# Editing a nanobody against bacterial RNA 3'-terminal-phosphate cyclase

The target was bacterial RNA 3'-terminal-phosphate cyclase (ATP).

Target sequence: MIEINGREGEGGGQIVRSSLALAAVTGQPVRITNIRGGRKKPGLLRQHLAGVRAIQQVCSGEVSGDQLGSCELTLVPGELSGGDYRFEVGSAGSAILVAQTILPVLLHADAPSTITIGGGTHASWAPPFDFSCVATCRCWLV

Starting nanobody sequence: QVQLQESGGGLVQAGGSLRLSCAASGSDSDIDQMGWYRQAPGKQREFVAISEGPPHNYAGSVKGRFTISRDNAKNTVYLQMNSLEPEDTAVYYCNVDDVPPDYWGQGTQVTVSA

In silico complex, binder last:
């Protein structure tokens, strides 16, 4: 199991997203501690939980500590699965970050995927790479 | 309630630079996600850049030309826009996502003349 100190760097949400994505791609279990430990309000926020749920679904993973305010999170990845994924998030920023977190992971899946992410105020986003065979990302007006 | 104050827009010739800023007030907590979006006349609002800490994320059309940065002590996000092109003409909005619903500024106009 890989151990990650969530206080490293700026101690924000990006280390959580990156660690989960890497775990999903490599198949290595990960434990993240001290989540957002340098912030006035530490632990997982709703926008981070959206990313945890998305990674859990795309890698068929087992997750513990996935609740508001948790300072510790464990992911045991399963198989990456292509498929039709739908996520609802609470903001335009969360939609962008969730998409950017899971798109590279789904490129390693064994089948093409369609991704729909709705939430927040409507804003368009173009992914950084071609989707021709693998995934489509859309933001919906809520 | 969070309030957002944008500034720094204006008229500039192609190849020029502008620096936008957006100060957030009225929040007692850290603001994690701060970002910039833009809307050109007759188009949908589109993503430009977002910061939750390094590395930052950019739309492909602005990567290498625009730089997002932030001062967490002031809850302020910046957008340094270099090598501006006429297609960058738009109203630029800041957005923060720390308290549902998310908050948007009133926008600042950026006009890039040929």
């Amino acid at each position: 199991m890989i151990e990650i100190n969530g206080r490293e760097g700026e101690g924000g949400g990006q280390i959580v997203r990156s660690s989960l994505a890497l775990a999903a791609v490599t198949g290595q279990p990960v434990r993240i501690t001290n989540i957002r430990g340098g912030r006035k309000k530490p632990g997982l926020l709703r926008q981070h939980l959206a990313g945890v749920r998305a990674i859990q679904q795309v890698c068929s993973g087992e997750v513990s500590g996935d609740q508001l305010g948790s300072c510790e999170l464990t992911l045991v990845p399963g198989e990456l699965s292509g498929g039709d994924y739908r996520f609802e998030v609470g903001s335009a920023g969360s939609a962008i970050l969730v998409a950017q977190t899971i798109l590279p992971v789904l490129l390693h899946a064994d089948a093409p995927s369609t991704i729909t992410i709705g939430g927040g105020t409507h804003a368009s986003w173009a992914p950084p790479f071609d989707f021709s065979c693998v995934a489509t990302c859309r933001c919906w007006l809520v | 309630q969070v309030q957002l104050q944008e500034s720094g827009g204006g008229l500039v010739q192609a190849g020029g630079s502008l620096r936008l800023s957006c100060a957030a007030s009225g929040s007692d907590s850290d603001i994690d996600q701060m970002g910039w979006y833009r809307q050109a006349p007759g188009k949908q609002r589109e993503f430009v850049a977002i910061s939750e800490g390094p590395p930052h994320n950019y739309a492909g059309s602005v990567k290498g030309r625009f730089t997002i940065s932030r001062d967490n002590a002031k809850n302020t996000v910046y957008l340094q826009m270099n090598s501006l092109e006429p297609e960058d003409t738009a109203v630029y909005y800041c957005n923060v996502d720390d308290v549902p619903p998310d908050y948007w500024g009133q926008g600042t106009q950026v006009t890039v003349s040929a």

All structures and binding changes described here were computed rather than measured.

## I50L+N57K+D97I

According to the prediction, I50L+N57K+D97I made the binder worse at holding the target, so the starting design remained the incumbent. In the binder's CDR2, I50 had rested against target G93 and L97, and N57 had hydrogen-bonded to target Q100. In CDR3, D97 had hydrogen-bonded to target S91 and S94, which an isoleucine side chain cannot do. The variant could not be placed reliably, leaving the cause uncertain.

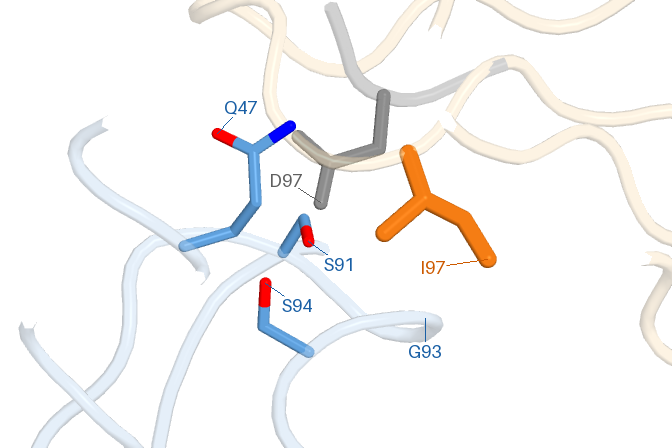
D97I overlaid on the earlier pose, with the old side chain gray, the new one orange, and target Q47, S91, G93 and S94 blue. The close-ups each come from a single predicted structure, whose polar contacts are dashed; the text goes by what most predictions agree on, which may be fewer bonds.

## D32N+G53M+D102S

With D32N+G53M+D102S, the complex was expected to be far less stable. Binder D32, in CDR1, had formed salt bridges with target R36 and R39. Binder G53 had grazed target E10 and Q14, while binder D102 lay against target S91. No dependable pose emerged, but lost charge or crowding by methionine could have contributed.

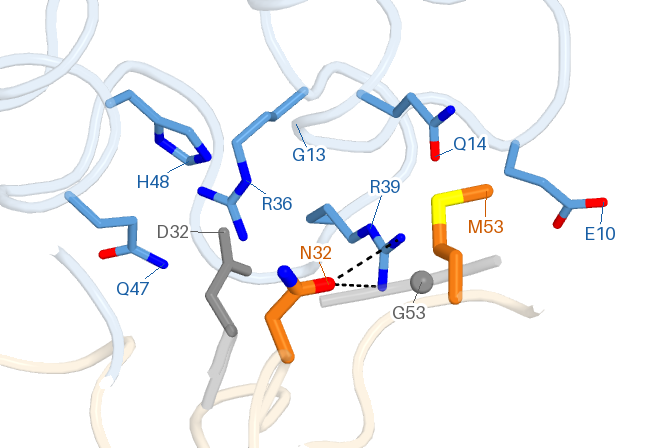
D32N+G53M with target E10, Q14, R36, R39 and H48.

## Q33N+P55E+H56T

Q33N+P55E+H56T likely disfavored complex formation, by a large predicted margin. Binder Q33 had touched target Q47 and L97 and hydrogen-bonded to the backbone of target S94, which the shorter asparagine might not reach. In CDR2, P55 had only brushed target Q14, and H56 had no consistent partner. The new contacts were too uncertain to read.

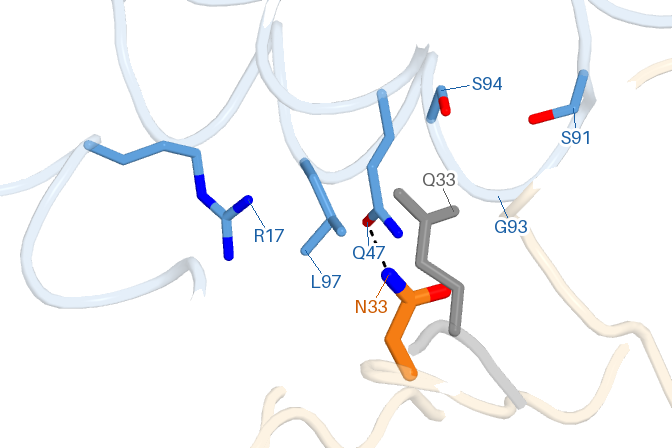
Q33N with target Q47, S94 and L97.

## N57F+D102E

As for N57F+D102E, the variant was predicted to bind more tightly and became the incumbent. Binder F57 gave up a hydrogen bond to target Q100 but spread its ring across target Q14, L97 and Q100. In CDR3, E102 stayed against target S91 and added hydrogen bonds to target T121 and the A92 backbone, plausibly because glutamate reaches farther than aspartate. Either edit could have supplied the gain.

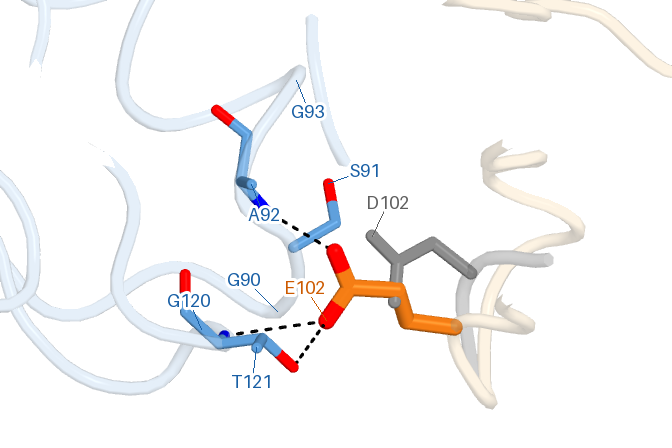
D102E with target S91, A92 and T121.

## D32I+Q33N+P55V

The prediction had D32I+Q33N+P55V making the binder much worse at holding the target. Isoleucine could preserve neither binder D32's salt bridge to target R36 nor its hydrogen bond to target Q47. Binder Q33 and P55 had leaned on target G93 and Q14, respectively. Without a trustworthy pose, lost polar contacts were only a possible explanation.

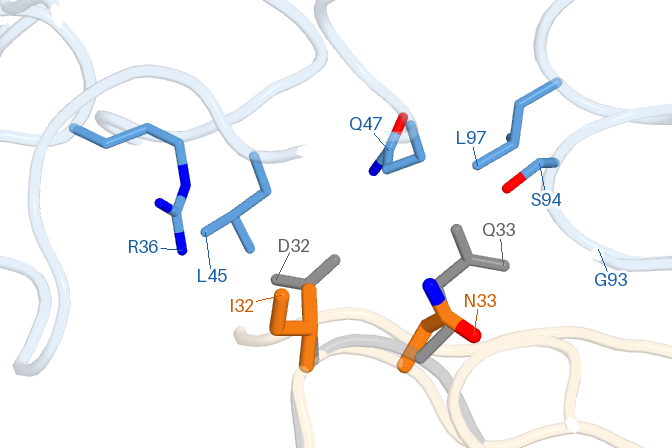
D32I+Q33N overlaid on the earlier pose, with target R36, L45, Q47 and G93.

## D30G+D32T

Once the binder acquired D30G+D32T, the modelled complex was much less stable. These edits removed the CDR1 carboxylates that had paired with target K40 and R36. The variant's placement was unresolved, but the result suggested that this basic target loop preferred acidic partners.

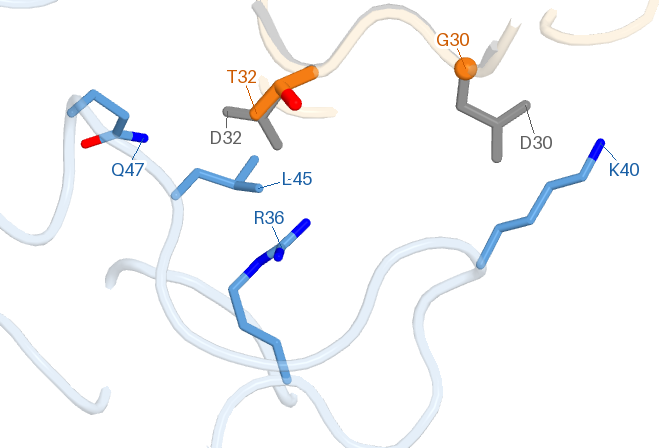
D30G+D32T overlaid on the earlier pose, with target R36, K40, L45 and Q47.

## D32L+Q33H+P54A

D32L+Q33H+P54A was predicted to strongly disfavor complex formation. Leucine removed the charge facing target R36, histidine put a ring where binder Q33 had met target G93, and alanine replaced a proline whose backbone had bonded to target R39. No reliable pose was found. Every variant replacing binder D32 had now fared badly, although none changed it alone.

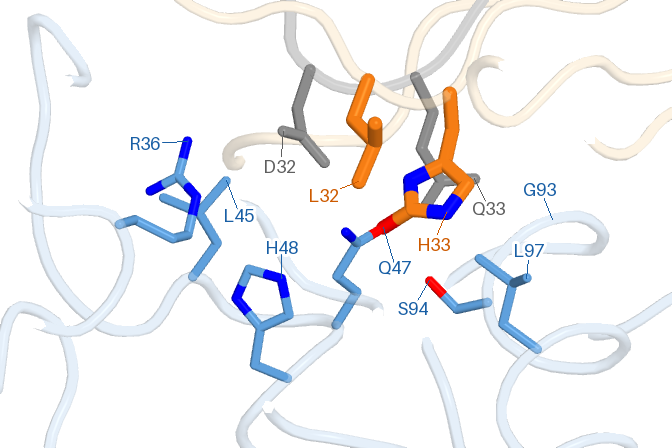
D32L+Q33H with target R36, L45, Q47 and G93.

## P54H+P55M+E102R

For P54H+P55M+E102R, predicted binding was about the same as for the incumbent, which was retained. In a shifted pose, binder H54 made a backbone hydrogen bond to target Q14, and binder M55 rested against that residue. Binder R102 lost glutamate's hydrogen bonds and sat near the similarly charged target R46. Gains elsewhere, including a salt bridge from binder D28 to target K41, may have compensated.

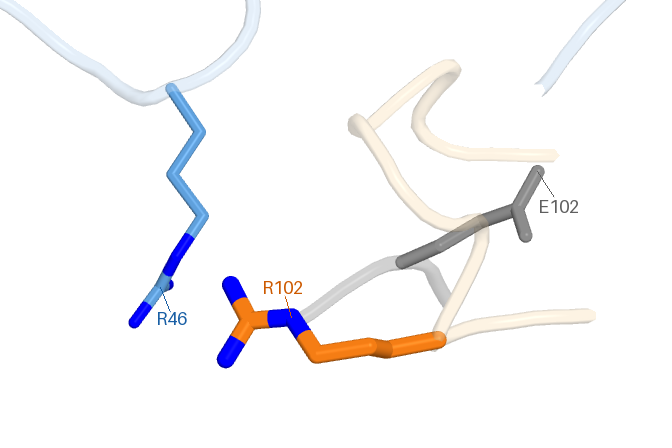
E102R with target R46, the old binder overlaid on the new pose.

## E52D+P100Y+E102L

By the model's account, E52D+P100Y+E102L left the binder worse at holding the target. The pose moved, and the shorter binder D52 kept the salt bridge to target R17 but lost hydrogen bonds to target Q47 and R39. Binder Y100 lay against target R46, as proline had, while binder L102 merely skimmed target G90 and S91. The missing hydrogen bonds may have gone uncompensated here.

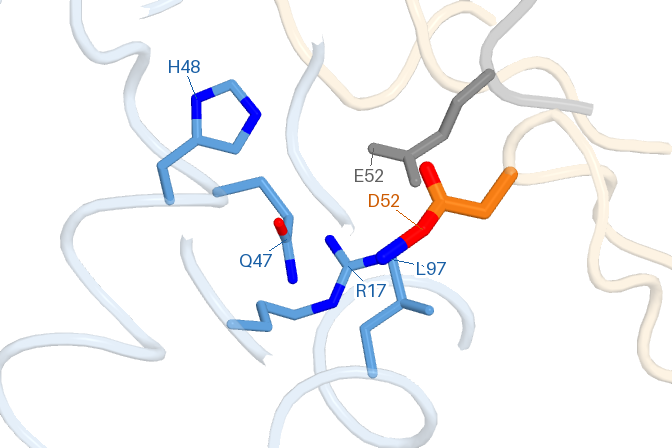
E52D with target R17, Q47, H48 and L97.

## Q33D+F57V

Given Q33D+F57V, the complex was expected to be less stable. The binder repositioned, with its D33 gaining a salt bridge to target R17 and a hydrogen bond to target Q47. Its smaller V57 still touched target Q100 but no longer Q14 or L97, and its D32 let go of target L45 and Q47. These losses apparently outweighed the new charge pairing.

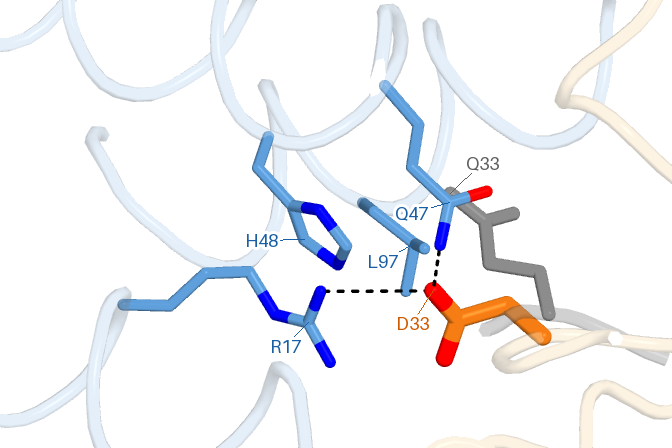
Q33D with target R17, Q47, H48 and L97, the old binder overlaid on the new pose.

## I50L+D98E

I50L+D98E likely favored complex formation, according to the model, and both edits were carried forward. Binder L50 kept isoleucine's contacts with target G93 and I96 and also reached L97, suggesting a better fit against this hydrophobic stretch of helix. Binder position 98 had no lasting contact before or after. The contacts pointed toward leucine, though it was never tested alone and had earlier appeared in a losing combination.

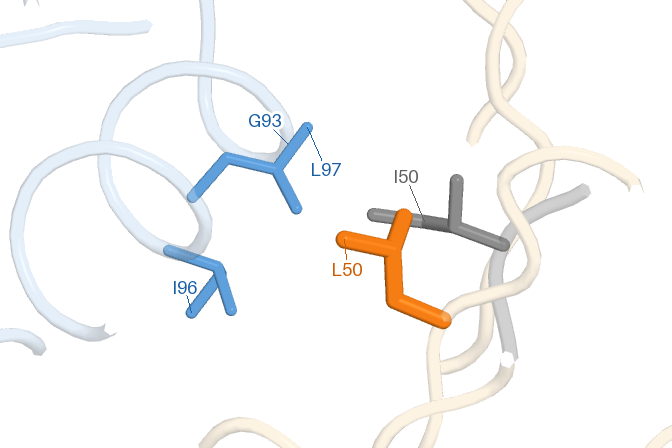
I50L with target G93, I96 and L97.

## P55E+F57H+V99S

In the case of P55E+F57H+V99S, computed binding was tighter, making this variant the incumbent. Binder E55 added a salt bridge to target R17. Binder V99 had simply nestled against target L45 and Q47, whereas S99 hydrogen-bonded to the backbone of target R46 and Q47. The pose shifted, binder H57 kept target Q100 but lost L97, and binder D32 lost its bridge to target R36. The new polar contacts plausibly outweighed those losses.

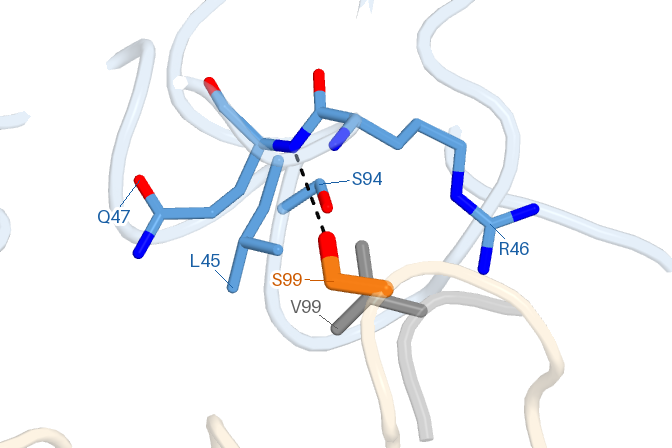
V99S with target L45, R46, Q47 and S94.

## H57F+P100Y

According to the prediction, H57F+P100Y made the binder hardly better or worse at holding the target, and neither edit was kept. Binder F57 regained target L97. Binder P100 had contacted target K41 and R46, while Y100 covered a broader patch and hydrogen-bonded to target S94 and the G90 backbone. As the pose moved, binder D32 traded target L45 and Q47 for R36 and R39. The contacts did not explain the lack of gain.

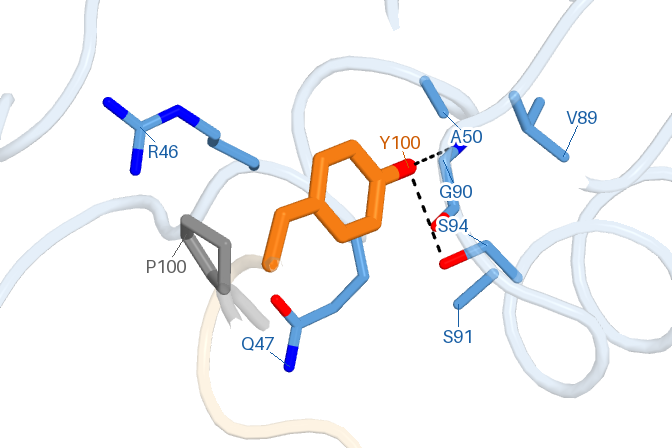
P100Y with target R46, Q47, G90, S91 and S94.

## D97V+P100R

After D97V+P100R, the complex was predicted to be far less stable. Binder D97 had formed a salt bridge with target R46 and a hydrogen bond with target S91; in the altered pose, valine scarcely reached the latter. Binder R100 lost proline's contacts with target K41 and R46. Removing an acid and adding a base beside these positive residues probably hurt.

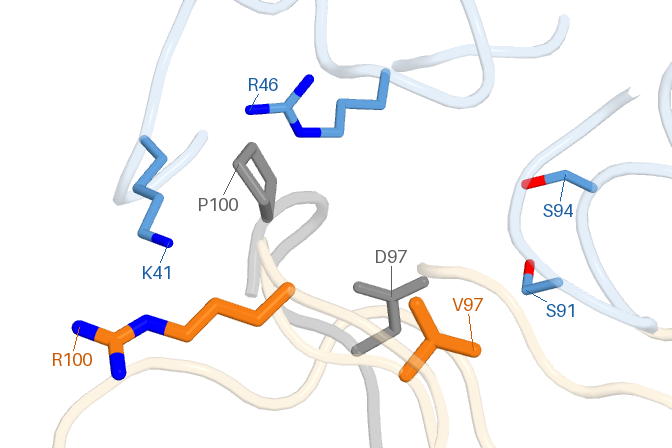
D97V+P100R with target K41, R46, S91 and S94.

## D30S+E55L

D30S+E55L likely disfavored complex formation, with a steep drop in predicted binding. Binder D30 had hydrogen-bonded to the backbone of target K40, and binder E55 had paired with target R17. The variant yielded no convincing pose, so poorer charge matching remained an inference.

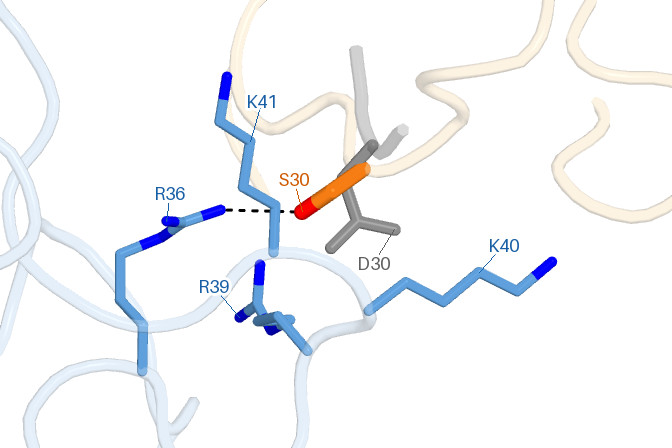
D30S with target R36, R39, K40 and K41.

## The final design: I50L+P55E+N57H+D98E+V99S+D102E

The best design accumulated N57F+D102E, then I50L+D98E, then P55E+F57H+V99S. It was predicted to bind far better than the starting nanobody, with moderate confidence in the modelled interface.

Final sequence: QVQLQESGGGLVQAGGSLRLSCAASGSDSDIDQMGWYRQAPGKQREFVALSEGPEHHYAGSVKGRFTISRDNAKNTVYLQMNSLEPEDTAVYYCNVDESPPEYWGQGTQVTVSA

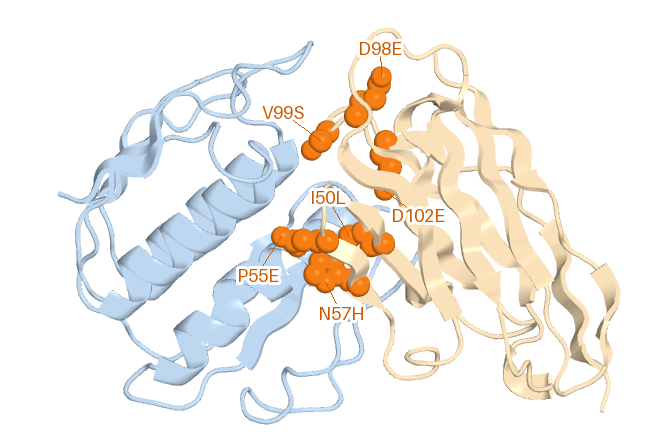
The final complex, with the target pale blue, the binder pale orange and side chains that differ from the start as orange spheres.

## What this target wants from a binder

The predictions favored acidic binder residues facing the target's basic ones: D30 near target K40, E52 and E55 at target R17, and D97 at target R46. They also favored keeping binder D32 and Q33, which finished beside target Q47 and S94, respectively.

Along the target helix from A92 to L97, the favored design placed aromatic framework residues Y37, F47 and W104 alongside its hydrophobic L50. Binder position 57 suited a ring, histidine or phenylalanine, against target Q100. Serine at binder position 99 and glutamate at 102 supplied hydrogen bonds to the target backbone, although the glutamate was replaceable in one combination.

The predictions argued against neutralizing binder D30 or D32, replacing its Q33, or making its position 97 hydrophobic, and more tentatively against shortening its E52 or putting arginine at its position 100. Because every variant combined edits, these preferences were inferences, and extra contacts alone did not guarantee better predicted binding.